The target is a helix-turn-helix XRE-family transcriptional regulator from Termititenax.

Target sequence: MLKTKKWDSAEHFRDEAEITDYLEYVFADSDPKLIARAIGDVVRARGMLTAARHTGLTKAGLYRSLSESGDPKLSTITKVADFLGYRMAFLPKTKSGKRRQAKAA

Starting nanobody, numbered sequentially along the chain: DVQLVESGGGVVQPGGSLRLSCVASGYTSSILNMGWYRQAPGKEREKVAHIFSSGSIAYADSAKGRFTISRDESKNTVYLQMNSLRPEDTAAYYCRALARDTLRFYWGQGTLVTVSS

Modelled complex:
């Protein structure tokens, strides 16, 4: 068995900057399944019980919808964003530069 | 699980150059972002440079103009070319990757860079 260095997800979310990096990097990929999972990871790191209380959703529902196999409703996403301290927004690409072209292979 | 192995650290005189490598293995699809952090003795760990799966690159101010991040064709190895090294670049340099299939950050064990006259 090869020795591997394993990281605990809690080490990835030591502060707001790392959470912001995580969400930014995953959102840049634009895969909704990965996005749902990433939001779920951050919610679990902050506390699923606290998230459920804040959002008015069940822990089981949050866990299920915020997974790679989940398809969370928009209402779930907005409530979770509020819990995490974020506000949903659309950012125009033409105003911020030319990063909209297809990904390099 | 993803494993990151850094190499290329060493002792160099001011004005010299070093090339760091970070090899990622144990993932099944792709790496969303790979990058370099450094931590000097008694200081906080700081971001140096990052490359996204798209090829987009970001540098910290301390690295601009002197350091270059790049990636090999297989996209499993990232390099940091460090030129015009100064004593204040002395630090442990760490690779960090965000793996697509696990959506977790992974860190290497670090490679030491010492810049001294």
């Amino acid at each position: 068995m090869l020795k591997t260095k394993k990281w605990d997800s809690a080490e990835h979310f030591r502060d707001e900057a790392e959470i912001t990096d995580y969400l930014e990097y995953v959102f840049a990929d634009s895969d909704p399944k990965l996005i749902a999972r990433a939001i779920g990871d951050v919610v679990r790191a902050r506390g699923m019980l606290t998230a459920a209380r804040h959002t008015g959703l069940t822990k089981a529902g949050l866990y299920r919808s915020l997974s790679e196999s989940g398809d969370p409703k928009l209402s779930t996403i907005t409530k979770v964003a509020d819990f995490l301290g974020y506000r949903m927004a659309f950012l125009p690409k033409t105003k911020s530069g030319k990063r909209r072209q297809a990904k390099a292979a | 699980d993803v494993q990151l192995v850094e190499s290329g650290g060493g002792v160099v005189q001011p004005g010299g150059s070093l090339r760091l490598s970070c090899v990622a293995s144990g993932y099944t699809s792709s790496i969303l972002n790979m990058g370099w952090y450094r931590q000097a003795p008694g200081k906080e760990r700081e971001k140096v440079a990052h490359i996204f799966s798209s090829g987009s690159i970001a540098y910290a101010d301390s690295a601009k103009g002197r350091f270059t991040i790049s990636r090999d064709e297989s996209k499993n190895t990232v390099y940091l070319q460090m030129n015009s090294l100064r004593p204040e670049d002395t630090a442990a340099y760490y690779c960090r990757a965000l793996a697509r299939d696990t959506l977790r950050f992974y860190w290497g064990q670090g490679t030491l860079v010492t810049v001294s006259s």

All structures and binding changes here are computed predictions, not laboratory measurements.

## Mutant 1

Problem: Do methionine in place of the binder's Leu32, tryptophan in place of Ser54 and tyrosine in place of Leu98 enhance binding?

Solution: No, they reduce predicted binding. Residue 32 leaves target Val26 and Asp29 for Asp21 and Tyr25, while both new rings find additional partners in a different pose. No single mutation can be blamed, and the starting design remains the parent.

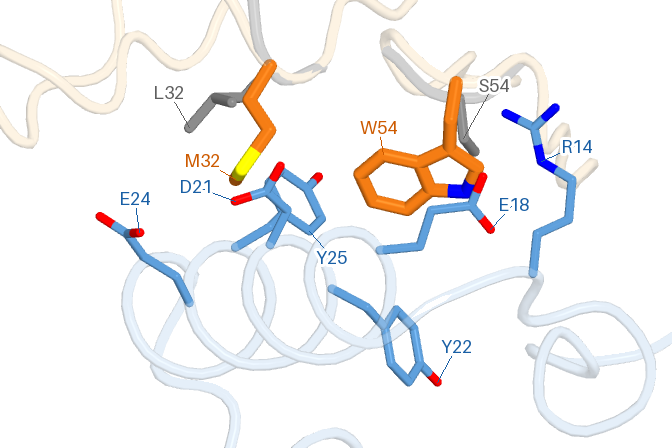
Tryptophan 54 and methionine 32 (orange), with the old side chains overlaid (gray), near target Asp21, Tyr22 and Tyr25 (blue). Here and below, any dashes link polar atoms that lie close in one sampled model; the discussion ignores those that don't recur across predictions.

## Mutant 2

Problem: Is lysine in place of Leu32 a help, a hindrance or neither?

Solution: A predicted hindrance. In CDR1, leucine rests against target Val26 and Asp29, whereas lysine finds no lasting partner. Losing that nonpolar contact probably matters.

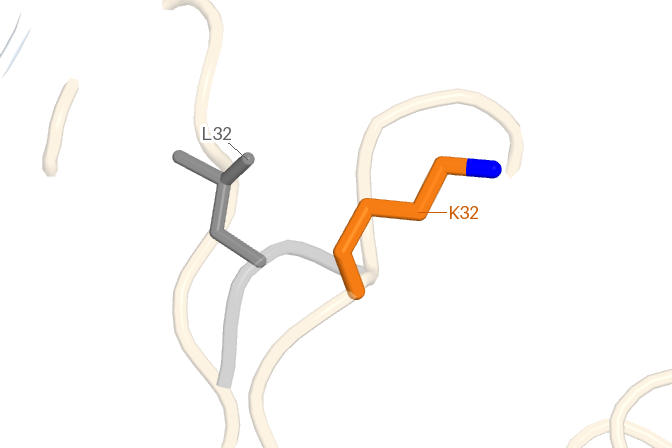
Lysine in place of Leu32, with the parent overlaid and no target residue close enough to draw.

## Mutant 3

Problem: Is glycine in place of Asn33 expected to enhance or reduce affinity?

Solution: It is expected to enhance it, and the parent now carries Gly33. Asparagine lies against target Tyr25, which glycine only grazes. Removing the side chain may let the binder settle better around that ring.

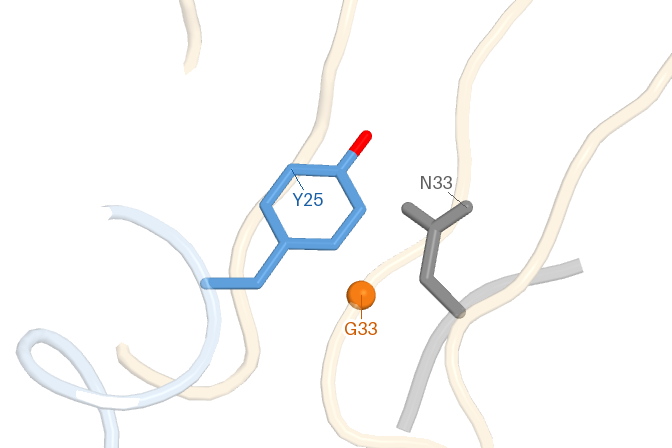
Glycine in place of Asn33, beside target Tyr25.

## Mutant 4

Problem: With phenylalanine in place of Leu32 and tyrosine in place of His50, does the binder lose affinity?

Solution: Yes, predicted affinity falls. Residue 32 moves from target Asp29 and Leu34 to Tyr22 and Tyr25, and residue 50 hydrogen-bonds to target Asp21 instead of Tyr25. Either larger ring could be displacing the binder.

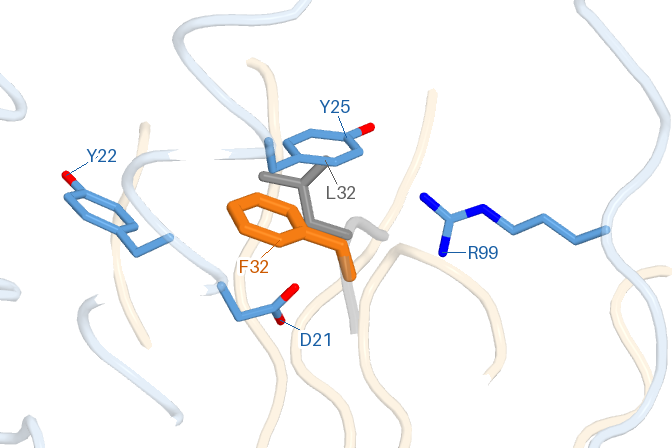
Phenylalanine in place of Leu32, parent overlaid, near target Tyr22 and Tyr25.

## Mutant 5

Problem: Do glycine in place of Leu32, lysine in place of Ser56 and valine in place of Leu98 enhance binding?

Solution: No, predicted binding drops sharply. Gly32 gives up target Asp29 and Leu34, Val98 keeps target Tyr25 but loses Tyr22, and Lys56 approaches the like-charged target Lys93. Binder Arg100 also loses its salt bridge to Asp29. Lost packing and repulsion may both contribute.

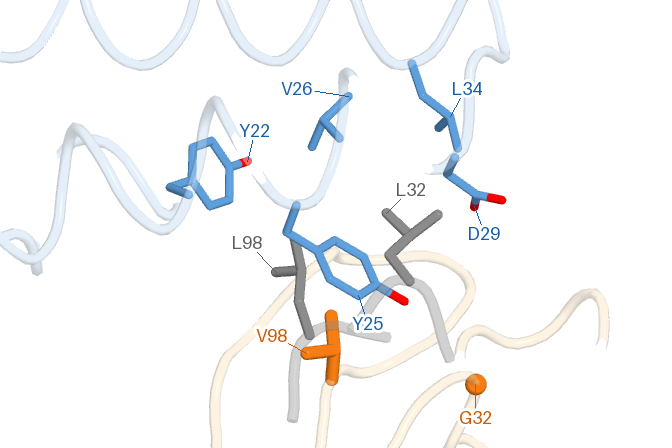
Valine 98 and glycine 32, with target Tyr22, Tyr25, Asp29 and Leu34.

## Mutant 6

Problem: What is your verdict on glycine in place of Phe105: help, hindrance or neither?

Solution: A major hindrance, as modelled. This CDR3 ring lies across target Glu18, Asp21, Tyr22 and Tyr25, while glycine merely brushes target Trp7. Binder Arg96 loses its salt bridge to Asp21 too, suggesting that the ring anchors the loop on the helix.

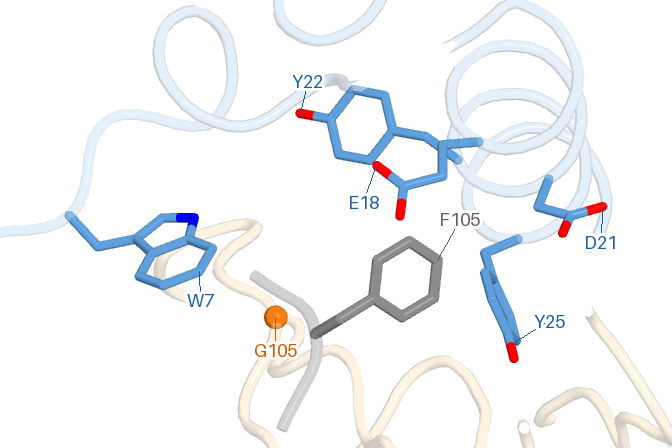
Glycine in place of Phe105, with target Trp7, Glu18, Asp21, Tyr22 and Tyr25.

## Mutant 7

Problem: Are phenylalanine in place of Leu98 and tryptophan in place of Arg104 expected to raise or lower affinity?

Solution: They are expected to do neither, and the parent stays. Phe98 adds target Val26, and Trp104 spreads over target Trp7, His12, Phe13 and their neighbors. Arginine's hydrogen bond to the Trp7 backbone disappears, perhaps offsetting the wider contact.

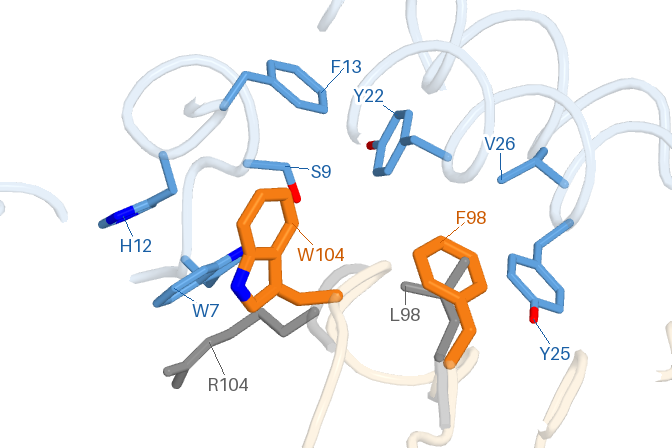
Tryptophan 104 and phenylalanine 98, parent overlaid, near target Trp7, Phe13, Tyr22 and Val26.

## Mutant 8

Problem: Does asparagine in place of Ser56 cost affinity?

Solution: No, predicted affinity is about the same, and the mutation is not kept. Serine has no stable partner, while asparagine hydrogen-bonds to target Thr94. A bond to that loop seems to add little.

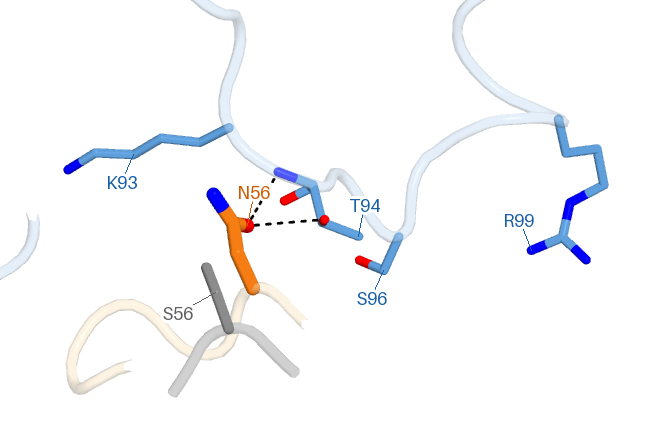
Asparagine in place of Ser56, near target Lys93 and Thr94.

## Mutant 9

Problem: Do tyrosine in place of Gly55, arginine in place of Leu103 and tryptophan in place of Phe105 improve binding?

Solution: No, modelled binding weakens. In a different pose, Tyr55 meets target His12, and Trp105 slides toward target Ala28 and Asp29. Residue 103 abandons target Tyr22, Leu34 and Arg37 for a salt bridge with Glu24. The new contacts apparently cannot replace the old CDR3 packing.

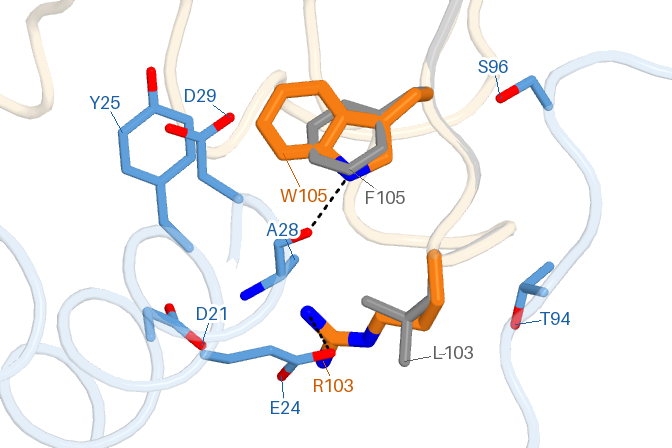
Tryptophan 105 and arginine 103, parent overlaid, near target Glu24, Tyr25, Ala28 and Asp29.

## Mutant 10

Problem: Are alanine in place of Phe52 and glutamate in place of Thr102 a help, a hindrance or neither?

Solution: A predicted help, and both join the parent. Phe52 in CDR2 covers target Glu24, Tyr25 and Ala28, whereas alanine touches only Tyr25. Residue 102 keeps its backbone hydrogen bond to target Arg37. Reduced crowding or a negative charge near that arginine could explain the gain.

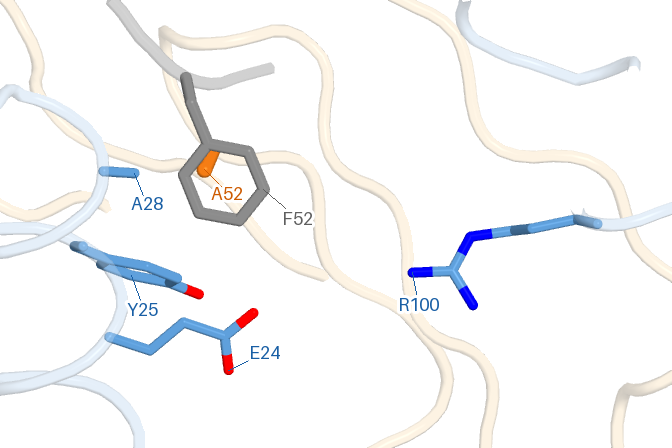
Alanine in place of Phe52, near target Glu24, Tyr25 and Ala28.

## Mutant 11

Problem: Should tyrosine in place of Gly35 and valine in place of Ala58 enhance or reduce affinity?

Solution: They are expected to reduce it greatly. Residue 58 has no steady contact before or after. Tyr35 newly presses on target Tyr25, which loses its hydrogen bond to binder His50, so the added ring may be crowding the site.

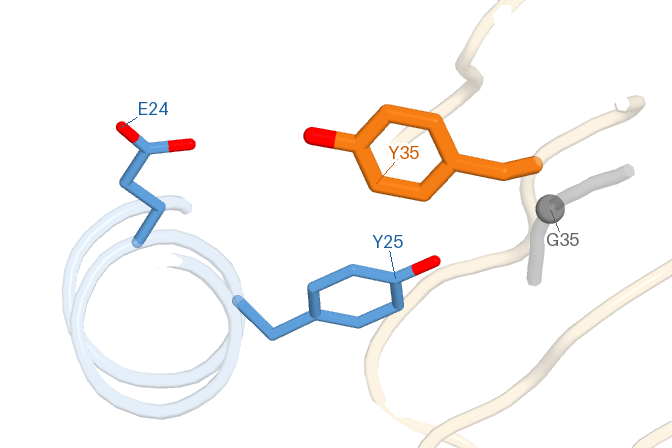
Tyrosine in place of Gly35, near target Glu24 and Tyr25.

## Mutant 12

Problem: Is affinity lost with tyrosine in place of Ala58, phenylalanine in place of Arg104 and tryptophan in place of Phe105?

Solution: Yes, a loss is predicted. Tyr58 reaches the target's Arg100, and Phe104 extends from target Trp7 to Lys6 and Asp8. Trp105 keeps both target tyrosines but trades Glu18 and Asp21 for Trp7 and Ser9. Drawing CDR3 toward the target's N-terminus may loosen its hold on the helix.

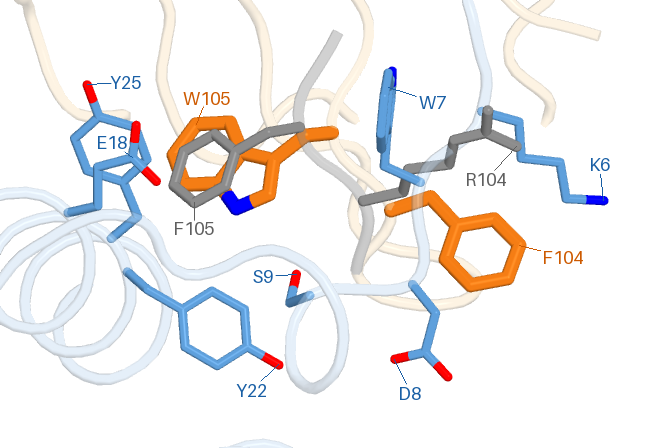
Tryptophan 105 and phenylalanine 104, near target Trp7, Ser9, Tyr22 and Tyr25.

## Mutant 13

Problem: Does arginine in place of Gly33 enhance binding?

Solution: No, predicted binding is far weaker. The mutant cannot be placed reliably, so its contacts offer no explanation. Still, glycine also outperforms asparagine here, which suggests little room beside target Tyr25.

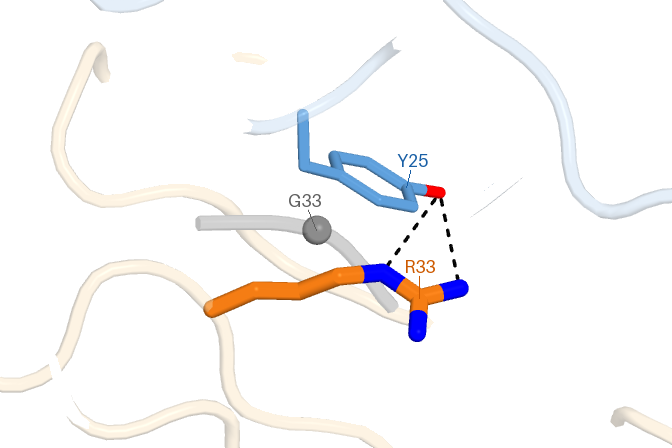
Arginine in place of Gly33, with target Tyr25.

## Mutant 14

Problem: Does isoleucine in place of Arg96 help, hinder or do neither?

Solution: It severely hinders predicted binding. Arginine forms salt bridges with target Glu18 and Asp21, while the shorter, uncharged isoleucine holds neither. As the only mutation, it makes a good case that this acidic patch needs a positive partner.

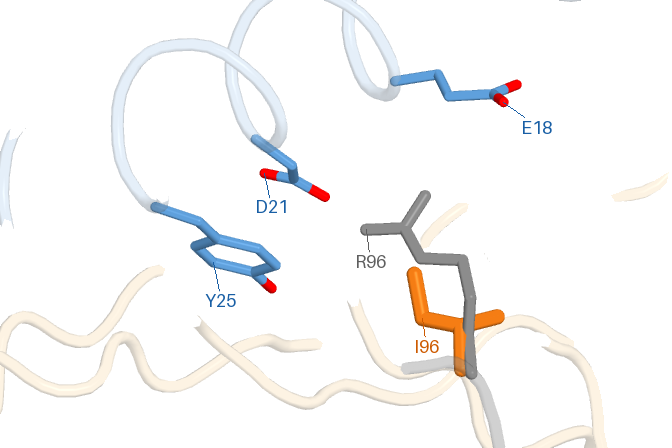
Isoleucine in place of Arg96, with target Glu18, Asp21 and Tyr25.

## Mutant 15

Problem: Are threonine in place of Ile31, valine in place of Leu32 and asparagine in place of Ser54 expected to enhance or reduce affinity?

Solution: They are expected to enhance it, and all three are kept. Ser54 scarcely reaches target Ala28, but asparagine hydrogen-bonds to the backbone of both Ala28 and Asp29. Val32 retains only target Asp29, and residue 31 stays off the interface. Binder Gly35 and Tyr37 gain hydrogen bonds to target Tyr25 as His50 loses its own. The new bonds plausibly help, though no mutation is tested alone.

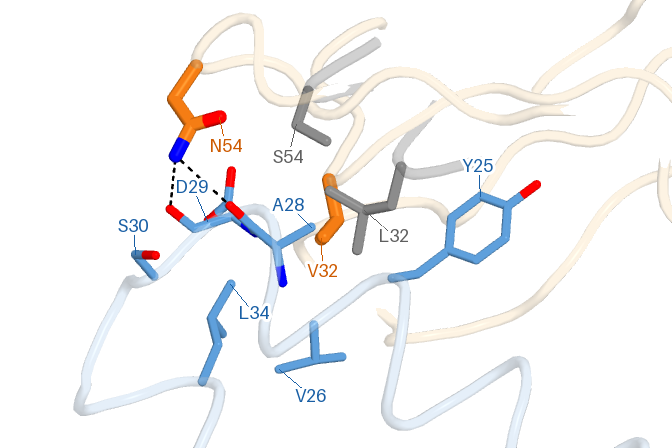
Valine 32 and asparagine 54, near target Tyr25, Ala28 and Asp29.

## Mutant 16

Problem: With tyrosine in place of Leu103 and leucine in place of Phe105, does the binder lose affinity?

Solution: Yes, computed affinity falls steeply. Residue 103 shifts its packing from target Tyr22 and Ala38 to Leu34 and Glu68, and binder Asn54 loses target Asp29. Leu105 still touches target Tyr22 and Tyr25, but may fit them less well than a flat ring. Either mutation could be responsible.

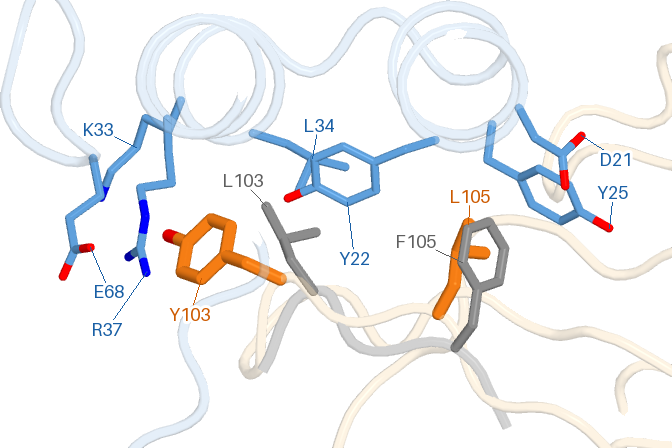
Tyrosine 103 and leucine 105, near target Tyr22, Tyr25, Leu34 and Arg37.

## What the predictions favor

Mutant 15 is the best design overall, predicted to bind far better than the start. It carries Thr31, Val32, Gly33, Ala52, Asn54 and Glu102.

Final sequence: DVQLVESGGGVVQPGGSLRLSCVASGYTSSTVGMGWYRQAPGKEREKVAHIASNGSIAYADSAKGRFTISRDESKNTVYLQMNSLRPEDTAAYYCRALARDELRFYWGQGTLVTVSS

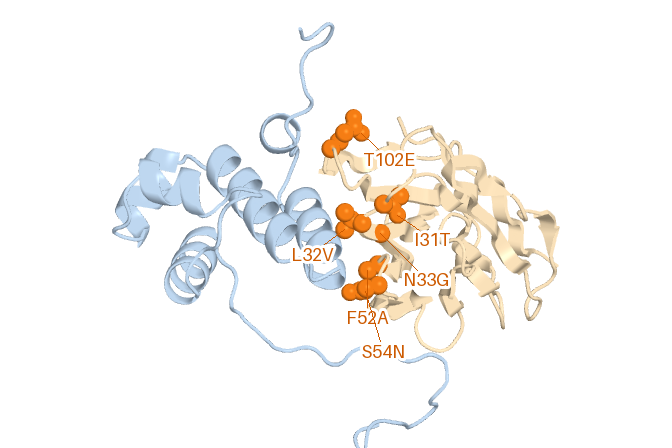
The final complex, with the target pale blue, the binder pale orange and the changed side chains as orange spheres.

The predictions favor a binder fitted around target Tyr22 and Tyr25, with phenylalanine at binder position 105 and leucines at 98 and 103. Positive side chains meet the surrounding acids: binder Arg96 pairs with target Glu18 and Asp21, binder Lys47 with Asp21 and Glu24, and binder Arg100 with Asp29 and Asp31. Of these three, only Arg96 is tested by mutation.

Near target Tyr25, small binder residues are favored, most clearly glycine at 33. Combined mutations also support glycine at 35, alanine at 52, a branched nonpolar residue at 32 and a hydrogen-bonding asparagine at 54. The predictions argue against bulk at 33 or 35, lysine at 32, and stripping away the charge at 96 or the ring at 105. Extra aromatic bulk often brings new contacts, yet no mutant that adds it improves predicted binding.